The target is a phosphatase from Sphingomonadales, possibly one domain of it: MDGPDPRGIHAWQRIDESMTTSGSLVDADLEEVAALGTRHVIDLAPRQHELSLKDEGEKLKLLGIGYTLIEVPFNKPTEQHYLCFVAALEQAPRPVHLHCVYNFRVSAFLYRYHIECGMDAREAHAIMREHWSPENSDHPAAQPWKAFIERTSQAHQLRSTG

The starting binder is a nanobody (VHH): QVQLVESGGGLVQAGGSLRLSCTASGRTFSLIIVAWFRQAPGKERDRVSAIELYDGYTWYHDSVKGRFTISRDNAKNTVYLQMNSLKPEDTAVYYCAAQDYYSGSASRSYDYWGQGTQVTVSS

In silico complex, binder last:
């Protein structure tokens, strides 16, 4: 993935040379995402969300970019959502862009993924914390996310879930 | 870049009701959470209630659950706190505060604060 990071895309984060994350996209962002060489977008936001880009999948298809939608209600992340995310992430052609509304869902999902892939816990936490820290969040629906990320953080002490 | 203005405070007898308003002006499209805080004389400032502006998720401190209701009117850039069954211990200055998406929302800090409105509940 070549070129400088965008300055106008909500909650943008470059994870590595093949992976980027953000909050919700707007029409003006799509050409910029394409210009970085992005091959696939994984979206964790519900389509009815006010900030969700209308017809995002069709617009991305016109740019030659694949699109996967996994609608995660913010108050109810589940293990099934996570398993679908892992499958989609591992199947996606690179470079891949991951987004939701605020980069909250994606940050927490990616934290679990990084831990399960063997990333050092302090590094994984620093990556997530750039845009969200569930344990320090005043978001009214943050409480389920504290448990969600703790299952990953507690894997060596607790029985892993599927 | 955002200004918050509270209104609706005043004096009320125990058991009574008040409705507080928090109106935002300026670049309000980046706000994601609005919360009400209160501070009684000599006490720490405590969060009373909060609302997420787009999905409408709400939170209440246990001391106000069932008595207070937070709501929003995004067209008016206004958040309300309906306070019913008021008790003398609800007496405080009430502050509206907001979190901005762009300011690094990983923390519990609030980027904008109103001036406060006094609520006094007489016994």
């Amino acid at each position: 993935m070549d070129g400088p990071d965008p300055r106008g895309i909500h909650a943008w984060q470059r994870i590595d040379e093949s992976m980027t994350t953000s909050g919700s996209l707007v029409d003006a962002d799509l050409e910029e995402v394409a210009a970085l060489g992005t091959r696939h977008v994984i979206d964790l936001a519900p389509r009815q969300h006010e900030l969700s880009l209308k017809d995002e999948g069709e617009k991305l298809k016109l740019l030659g970019i694949g699109y996967t939608l996994i609608e995660v209600p913010f108050n109810k992340p589940t293990e099934q959502h996570y398993l679908c995310f892992v499958a989609a992430l591992e199947q996606a052609p690179r470079p891949v862009h991951l987004h939701c509304v605020y980069n909250f869902r994606v940050s927490a999902f990616l934290y679990r993924y990084h831990i399960e892939c063997g990333m050092d816990a302090r590094e994984a936490h620093a990556i997530m914390r750039e845009h969200w820290s569930p344990e320090n969040s005043d978001h009214p629906a943050a409480q389920p996310w504290k448990a969600f990320i703790e299952r990953t953080s507690q894997a060596h002490q607790l029985r892993s879930t599927g | 870049q955002v200004q918050l203005v509270e209104s609706g405070g005043g004096l009320v007898q125990a058991g009574g009701s008040l409705r507080l308003s928090c109106t935002a002006s300026g670049r309000t499209f980046s706000l994601i959470i609005v919360a009400w805080f209160r501070q009684a004389p000599g006490k720490e400032r405590d969060r009373v209630s909060a609302i997420e502006l787009y999905d409408g998720y709400t939170w209440y401190h246990d001391s106000v659950k069932g008595r207070f209701t937070i709501s929003r009117d995004n067209a008016k850039n206004t958040v309300y706190l309906q306070m019913n069954s008021l008790k003398p211990e609800d007496t405080a200055v009430y502050y509206c505060a907001a979190q901005d998406y762009y300011s690094g929302s990983a923390s519990r800090s609030y980027d904008y604060w109103g001036q406060g409105t006094q609520v006094t509940v007489s016994s």

The site consists mostly of target loops. The binder's CDR2 lies against target H49–L51, F74, N75 and H139–A141, CDR3 reaches H10, A11, W132, N136 and D138, and all three CDRs meet target Y102. All structures and binding outcomes here are computed, and none has been measured.

Binder Y54, in CDR2, rests against target H49, E50 and L51. Would Y54W be expected to raise or lower binding relative to the starting design?

Lower it, most likely, and by a lot. No reliable bound structure emerges. The larger indole may not fit the loop surface that accommodates tyrosine.

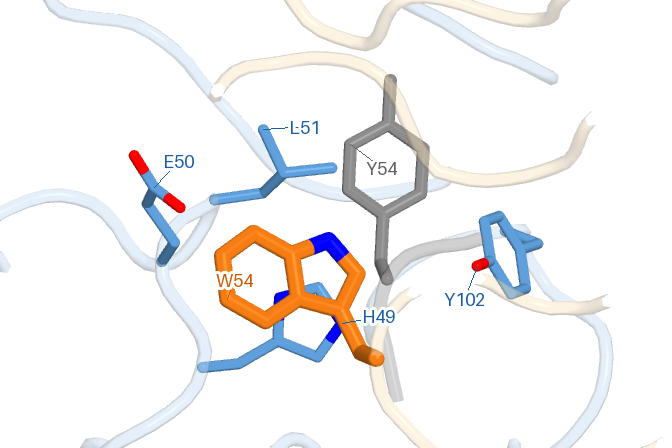
Y54W is shown with the old side chain in gray, the new one in orange, and target H49, E50, L51 and Y102 in blue. Dashes in these pictures mark polar contacts in a single prediction; some don't hold up in repeat predictions, and the text doesn't count them.

Binder A106, in CDR3, sits against target W132. What does A106E do to target engagement?

Engagement is predicted to be much weaker, and the binder cannot be placed with confidence. A long, charged side chain probably suits this spot beside an aromatic ring less well than a methyl group.

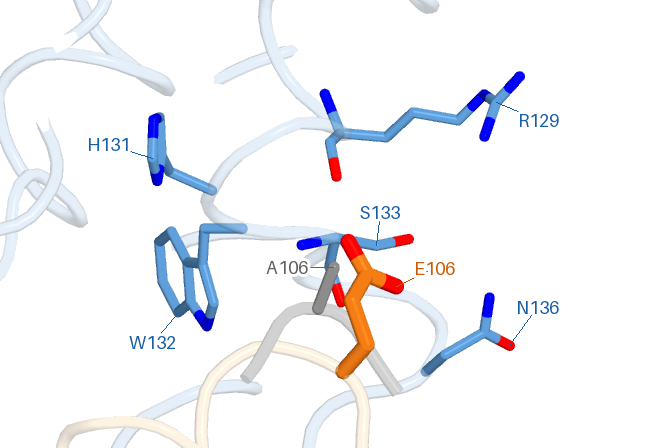
A106E is shown with target R129, H131, W132, S133 and N136.

Binder A50, in CDR2, only grazes target P140, while A106 contacts target W132. Is pairing A50L with A106G worth it?

Probably not, as binding is predicted to fall. The variant has no dependable pose. Leucine adds bulk and glycine adds flexibility, but their effects cannot be separated here.

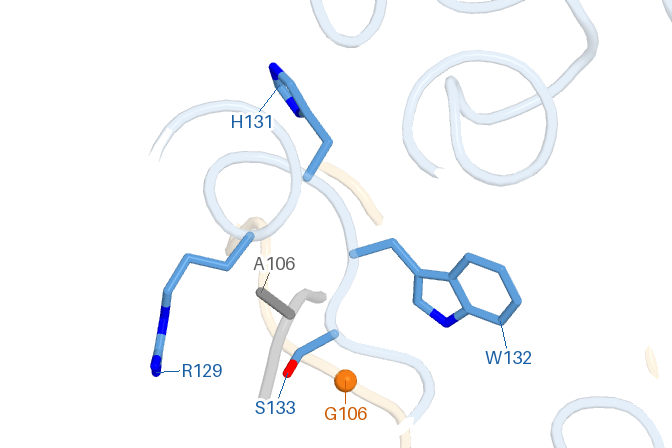
A106G is shown with target R129, H131, W132 and S133.

Does A106Y, which puts an aromatic ring in place of the binder's methyl group against target W132, push affinity up or down?

Down, according to the prediction, with no convincing complex. Aromatic rings can stack favorably, but this position may lack the room.

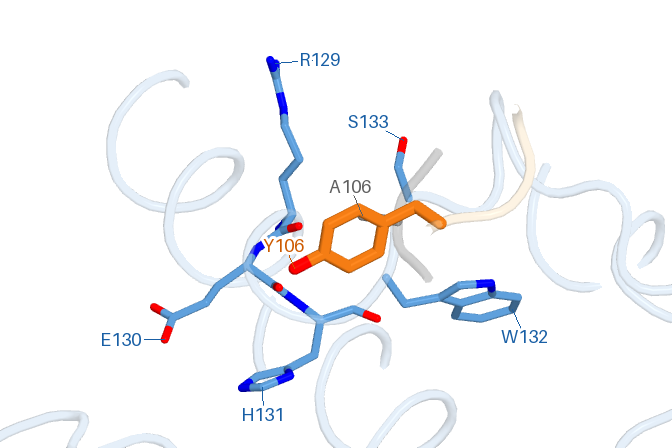
A106Y is overlaid on the earlier pose, beside target R129 through S133.

Binder Y101, in CDR3, contacts target H10, A11 and Y102 and hydrogen-bonds to the backbone of target V101. Is Y101E likely to reinforce the interaction?

No, it is predicted to undermine it severely, leaving the binder's placement uncertain. Glutamate probably cannot replace a ring that covers several residues while also supplying a hydrogen bond.

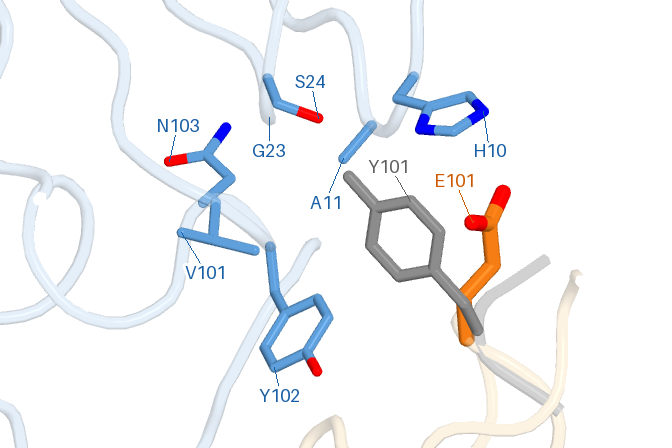
Y101E is overlaid on the earlier pose, among target residues including H10, A11, V101 and Y102.

Binder D55, in CDR2, hydrogen-bonds to target H49. Should D55R raise or lower binding?

It is expected to lower it sharply, and no trustworthy pose results. Target R105 lies nearby, so a long, positive side chain may be repelled as well as disturbing the bond to H49.

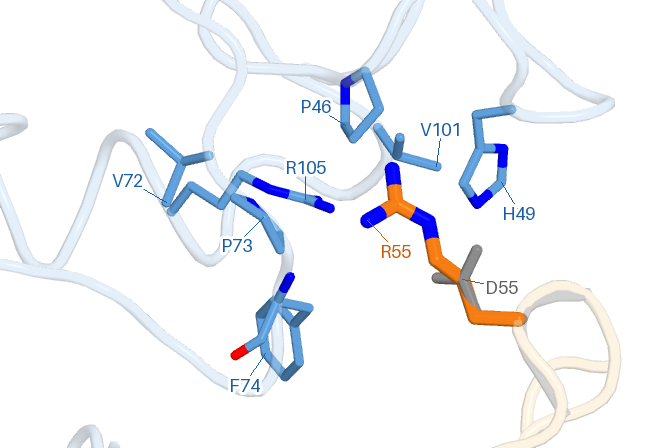
D55R is overlaid on the earlier pose, among target residues including H49, F74 and R105.

Binder I33, in CDR1, leans on target H139. What follows for engagement from I33A?

Far weaker engagement is predicted, without a settled binding arrangement. Alanine is probably too short to fill the space against this target loop.

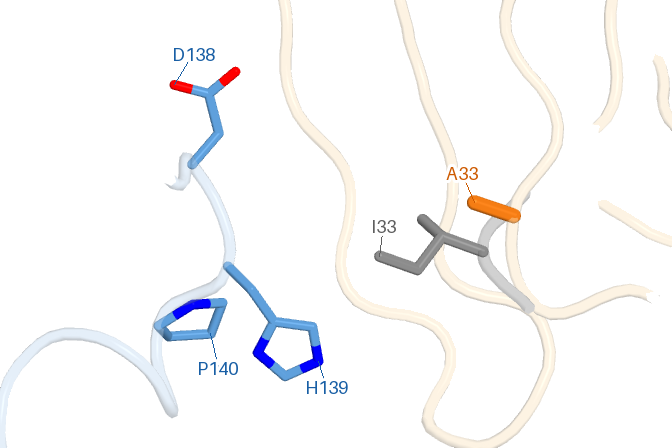
I33A is shown with target D138, H139 and P140.

In CDR3, binder A106 touches target W132. Binder R108 lies against target N136 and D138, hydrogen-bonding to the backbone of the first and forming a salt bridge with the second. Are A106G and R108S worth making together?

Probably, yes. A gain in binding is predicted, and this variant becomes the best design so far. The G106 backbone hydrogen-bonds to target W132 and S137, and S108 makes a backbone-to-backbone bond with N136. Smaller side chains may let CDR3 settle close enough to outweigh the lost salt bridge, though neither edit can be credited alone.

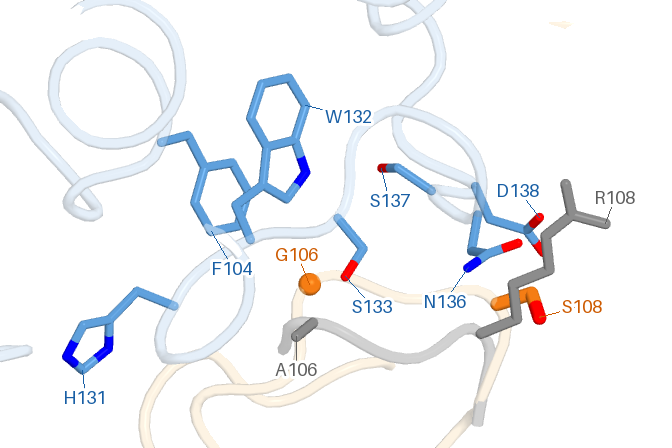
A106G and R108S are shown with target residues including W132, N136, S137 and D138.

Binder S108 now holds target N136 through their backbones. Does S108W move affinity up or down?

Modelled affinity goes down. Tryptophan rests against N136, but the hydrogen bond is gone. Its bulk may keep the two backbones apart.

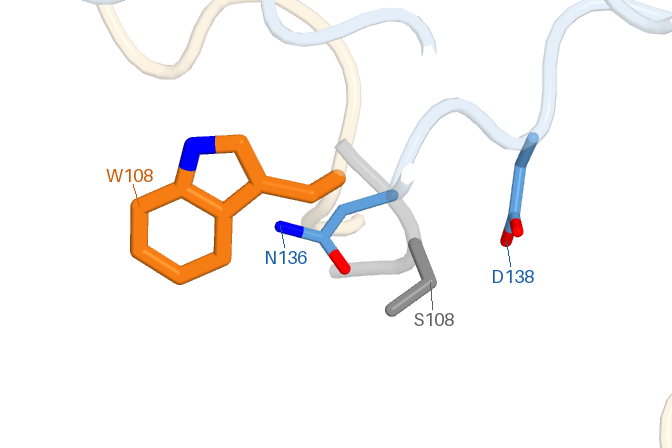
S108W is shown with target N136 and D138.

The backbone of binder G106 bonds to target W132 and S137. Would G106S strengthen the interaction?

No, it is expected to weaken it. Serine keeps no stable contact with the target. The bonds may depend on a close approach or a backbone shape that glycine adopts most easily.

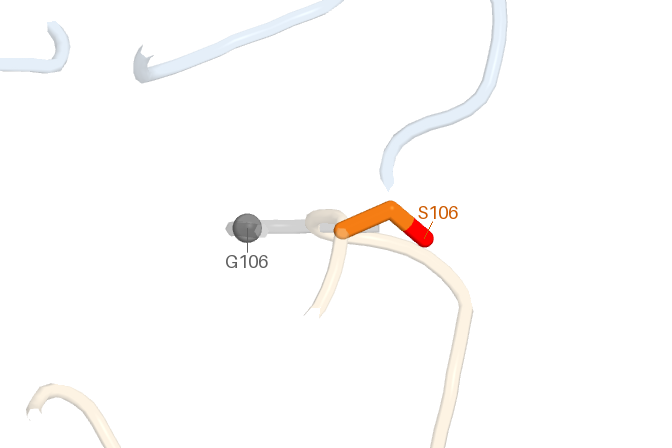
G106S is shown with the old binder laid onto the new pose and no target residue close enough to draw.

Binder Y57, in CDR2, contacts target F74, N75 and A141, while Y110, in CDR3, touches and hydrogen-bonds to target D138. Would Y57L with Y110W raise or lower binding?

Lower it greatly, the prediction suggests, and no clear pose is found. Leucine gives up a broad, flat ring, and tryptophan lacks the hydroxyl that suits a carboxylate. Either loss, or both, could be responsible.

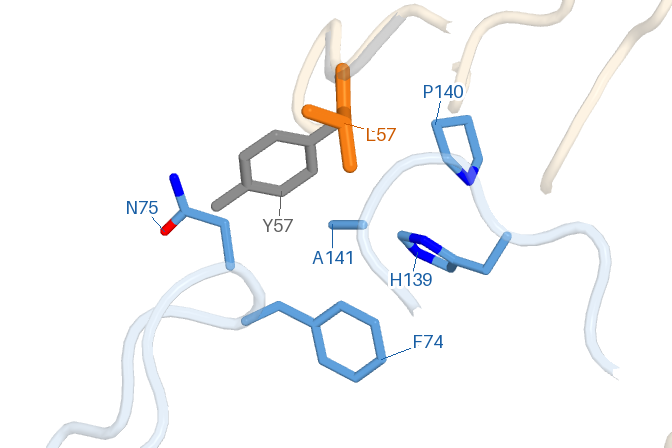
Y57L is overlaid on the earlier pose, with target F74, N75, H139, P140 and A141.

Binder I32, in CDR1, sits against target Y102 and F104, and G106 bonds to target W132 and S137. How do I32L and G106P together affect engagement?

Computed engagement is much weaker, with no reliable structure of the complex. Proline restricts the backbone and lacks an amide hydrogen, making it a plausible cause, but the altered branching at position 32 may also matter.

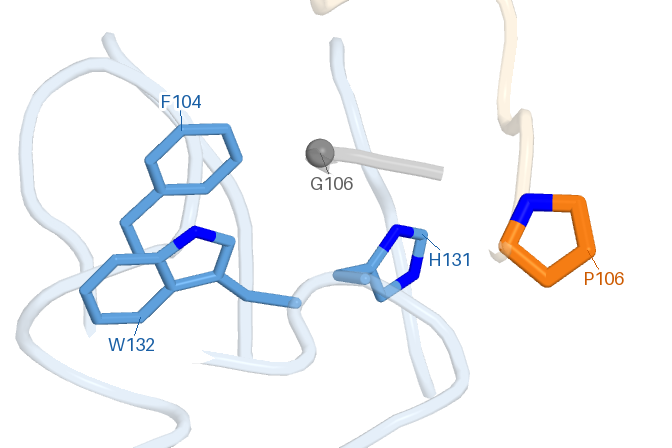
G106P is overlaid on the earlier pose, with target F104, H131 and W132.

Binder S108 uses its backbone to bond to target N136. Is it worth removing the side chain with S108G?

Probably not, since binding is predicted to drop. Glycine only brushes target N136 and D138. Binder Y57 gains a hydrogen bond to the backbone of target F74, but G106 loses its bond to W132. Serine may help hold CDR3 in shape, so a side chain can matter even where the backbone makes the contact.

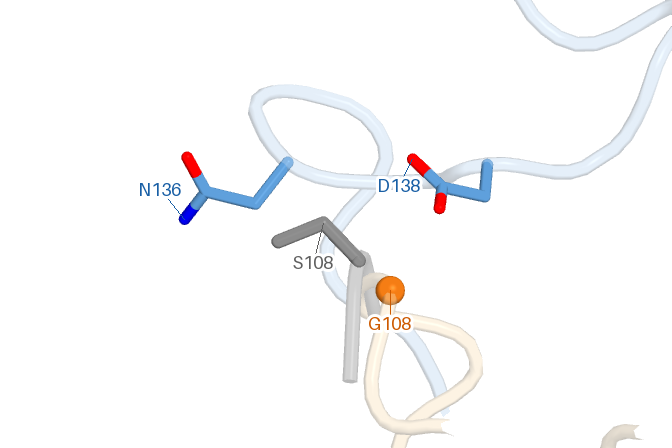
S108G is shown with target N136 and D138.

Binder D55 hydrogen-bonds to target H49. Which way does D55E, one methylene longer with the same charge, push affinity?

Up, by prediction, and the edit joins the best design so far. E55 keeps the hydrogen bond, lies against H49 and forms a salt bridge with target R105. Binder Y57 also gains a bond to the backbone of target F74. The extra length probably brings the negative charge within reach of R105, which also fits the poor result with arginine.

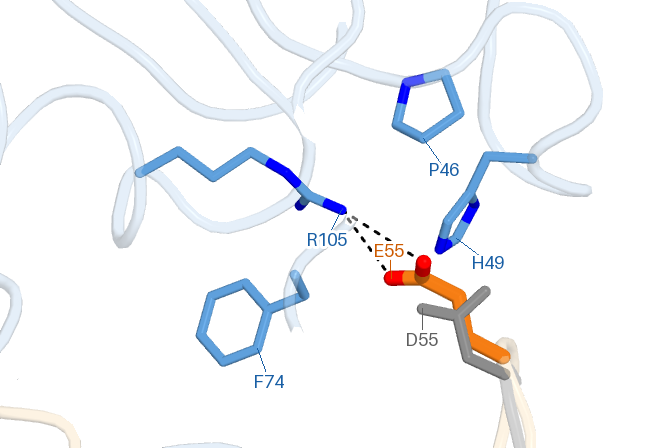
D55E is shown with target P46, H49, F74 and R105.

Binder I33 now contacts target H139 and P140. Is the interaction likely to be reinforced by I33V?

No, a weaker interaction is predicted. Valine keeps P140 but loses H139. Binder S108 gains contact with target D138, while binder S107 loses its backbone bond to that residue. As with alanine, a shorter side chain seems to leave this space underfilled.

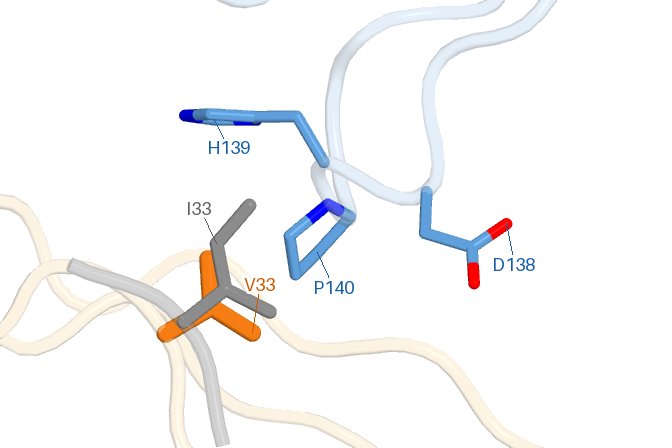
I33V is shown with target D138, H139 and P140.

Binder S105, in CDR3, shares a backbone hydrogen bond with target S133. Would S105N be expected to raise or lower binding?

Neither. Predicted binding stays about the same, and the edit is not kept. Asparagine makes no lasting target contact, while binder Y101 gains a hydrogen bond to target H10. The changes may cancel, or the S133 bond may contribute little.

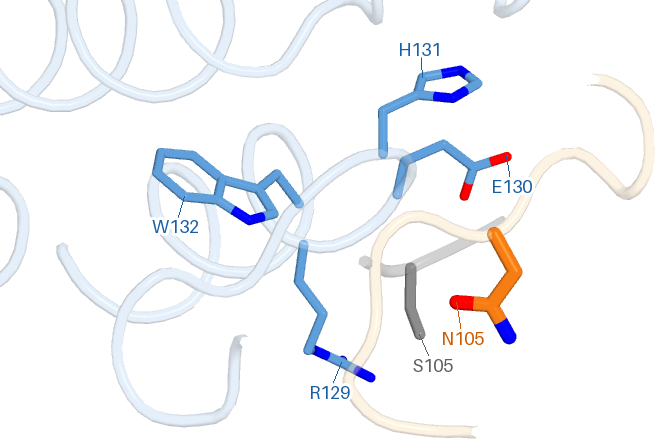
S105N is shown with target R129, E130, H131 and W132.

Binder L53, in CDR2, has no consistent contact with the target. Is L53V worth making?

Probably, yes. Binding is predicted to improve, and the edit is carried forward. Valine has no consistent contact either, so contacts do not explain the gain. An effect on the shape of CDR2 is possible.

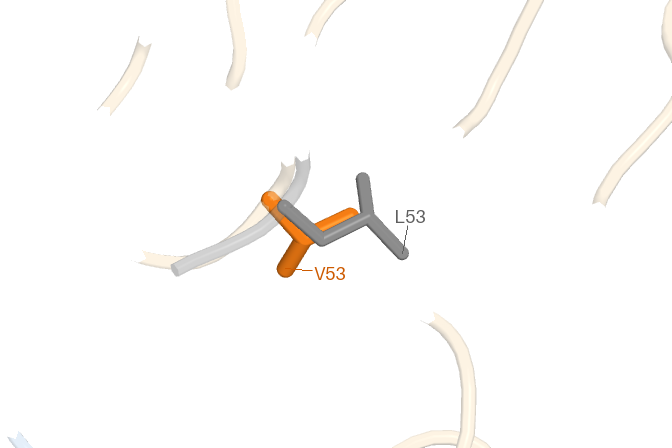
L53V is shown with no target residue near enough to draw.

Binder I33 rests on target H139 and P140, while S105 now only skims target F104 and H131–S133. Do I33L and S105G together push affinity up or down?

Computed affinity goes up, and both edits are kept. L33 contacts target D138 and P140, G105 lightly touches F104 and H131, and binder Y57 gains contact with P140. Leucine preserves the bulk that alanine and valine lack, in a shape that may fit better, and glycine may ease the CDR3 turn. Their separate contributions are unknown.

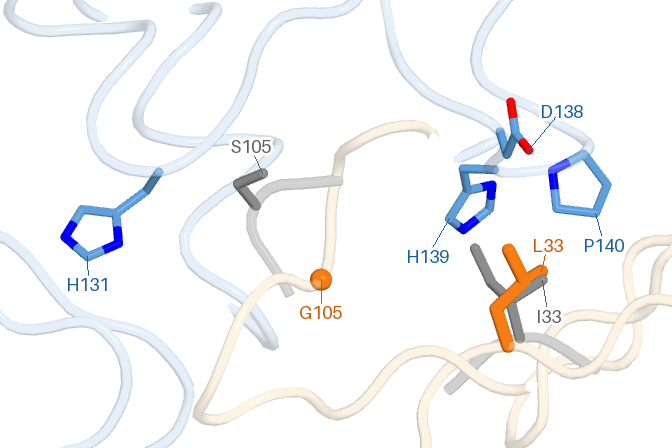
I33L and S105G are shown with target H131, D138, H139 and P140.

The best design overall carries I33L, L53V, D55E, S105G, A106G and R108S, and is predicted to bind far better than the starting design, with a confidently modelled interface: QVQLVESGGGLVQAGGSLRLSCTASGRTFSLILVAWFRQAPGKERDRVSAIEVYEGYTWYHDSVKGRFTISRDNAKNTVYLQMNSLKPEDTAVYYCAAQDYYSGGGSSSYDYWGQGTQVTVSS

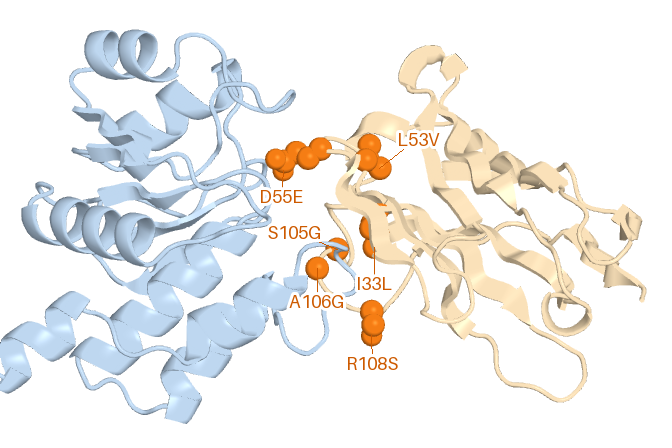
The final complex is shown with the target in pale blue, the binder in pale orange and the side chains that differ from the start as orange spheres.

Against this target, the predictions favor keeping binder Y54 against target H49–L51 and binder Y101 against target H10, A11 and Y102. They also favor keeping binder Y57, on target F74, N75 and H139–A141, and Y110, on target D138, although these two are only edited as a pair. Binder position 55 does best with an acid long enough to reach target R105, and position 33 with a hydrophobic side chain the size of leucine or isoleucine beside target P140. Valine is preferred to leucine at 53, for reasons that remain unclear.

Along target W132–D138, the predictions favor small CDR3 residues that bond through their backbones, with glycine at 106 and serine at 108, while position 105 appears more tolerant. Other contacts are present but not individually tested: binder I32 and E52 with target Y102, binder R47 and S107 with target D138, binder W59 with target P140, and binder Y102 with target H10. The predictions argue against tryptophan at 54, arginine at 55, glutamate at 101, shorter side chains at 33, added bulk at 106, and either tryptophan or glycine at 108.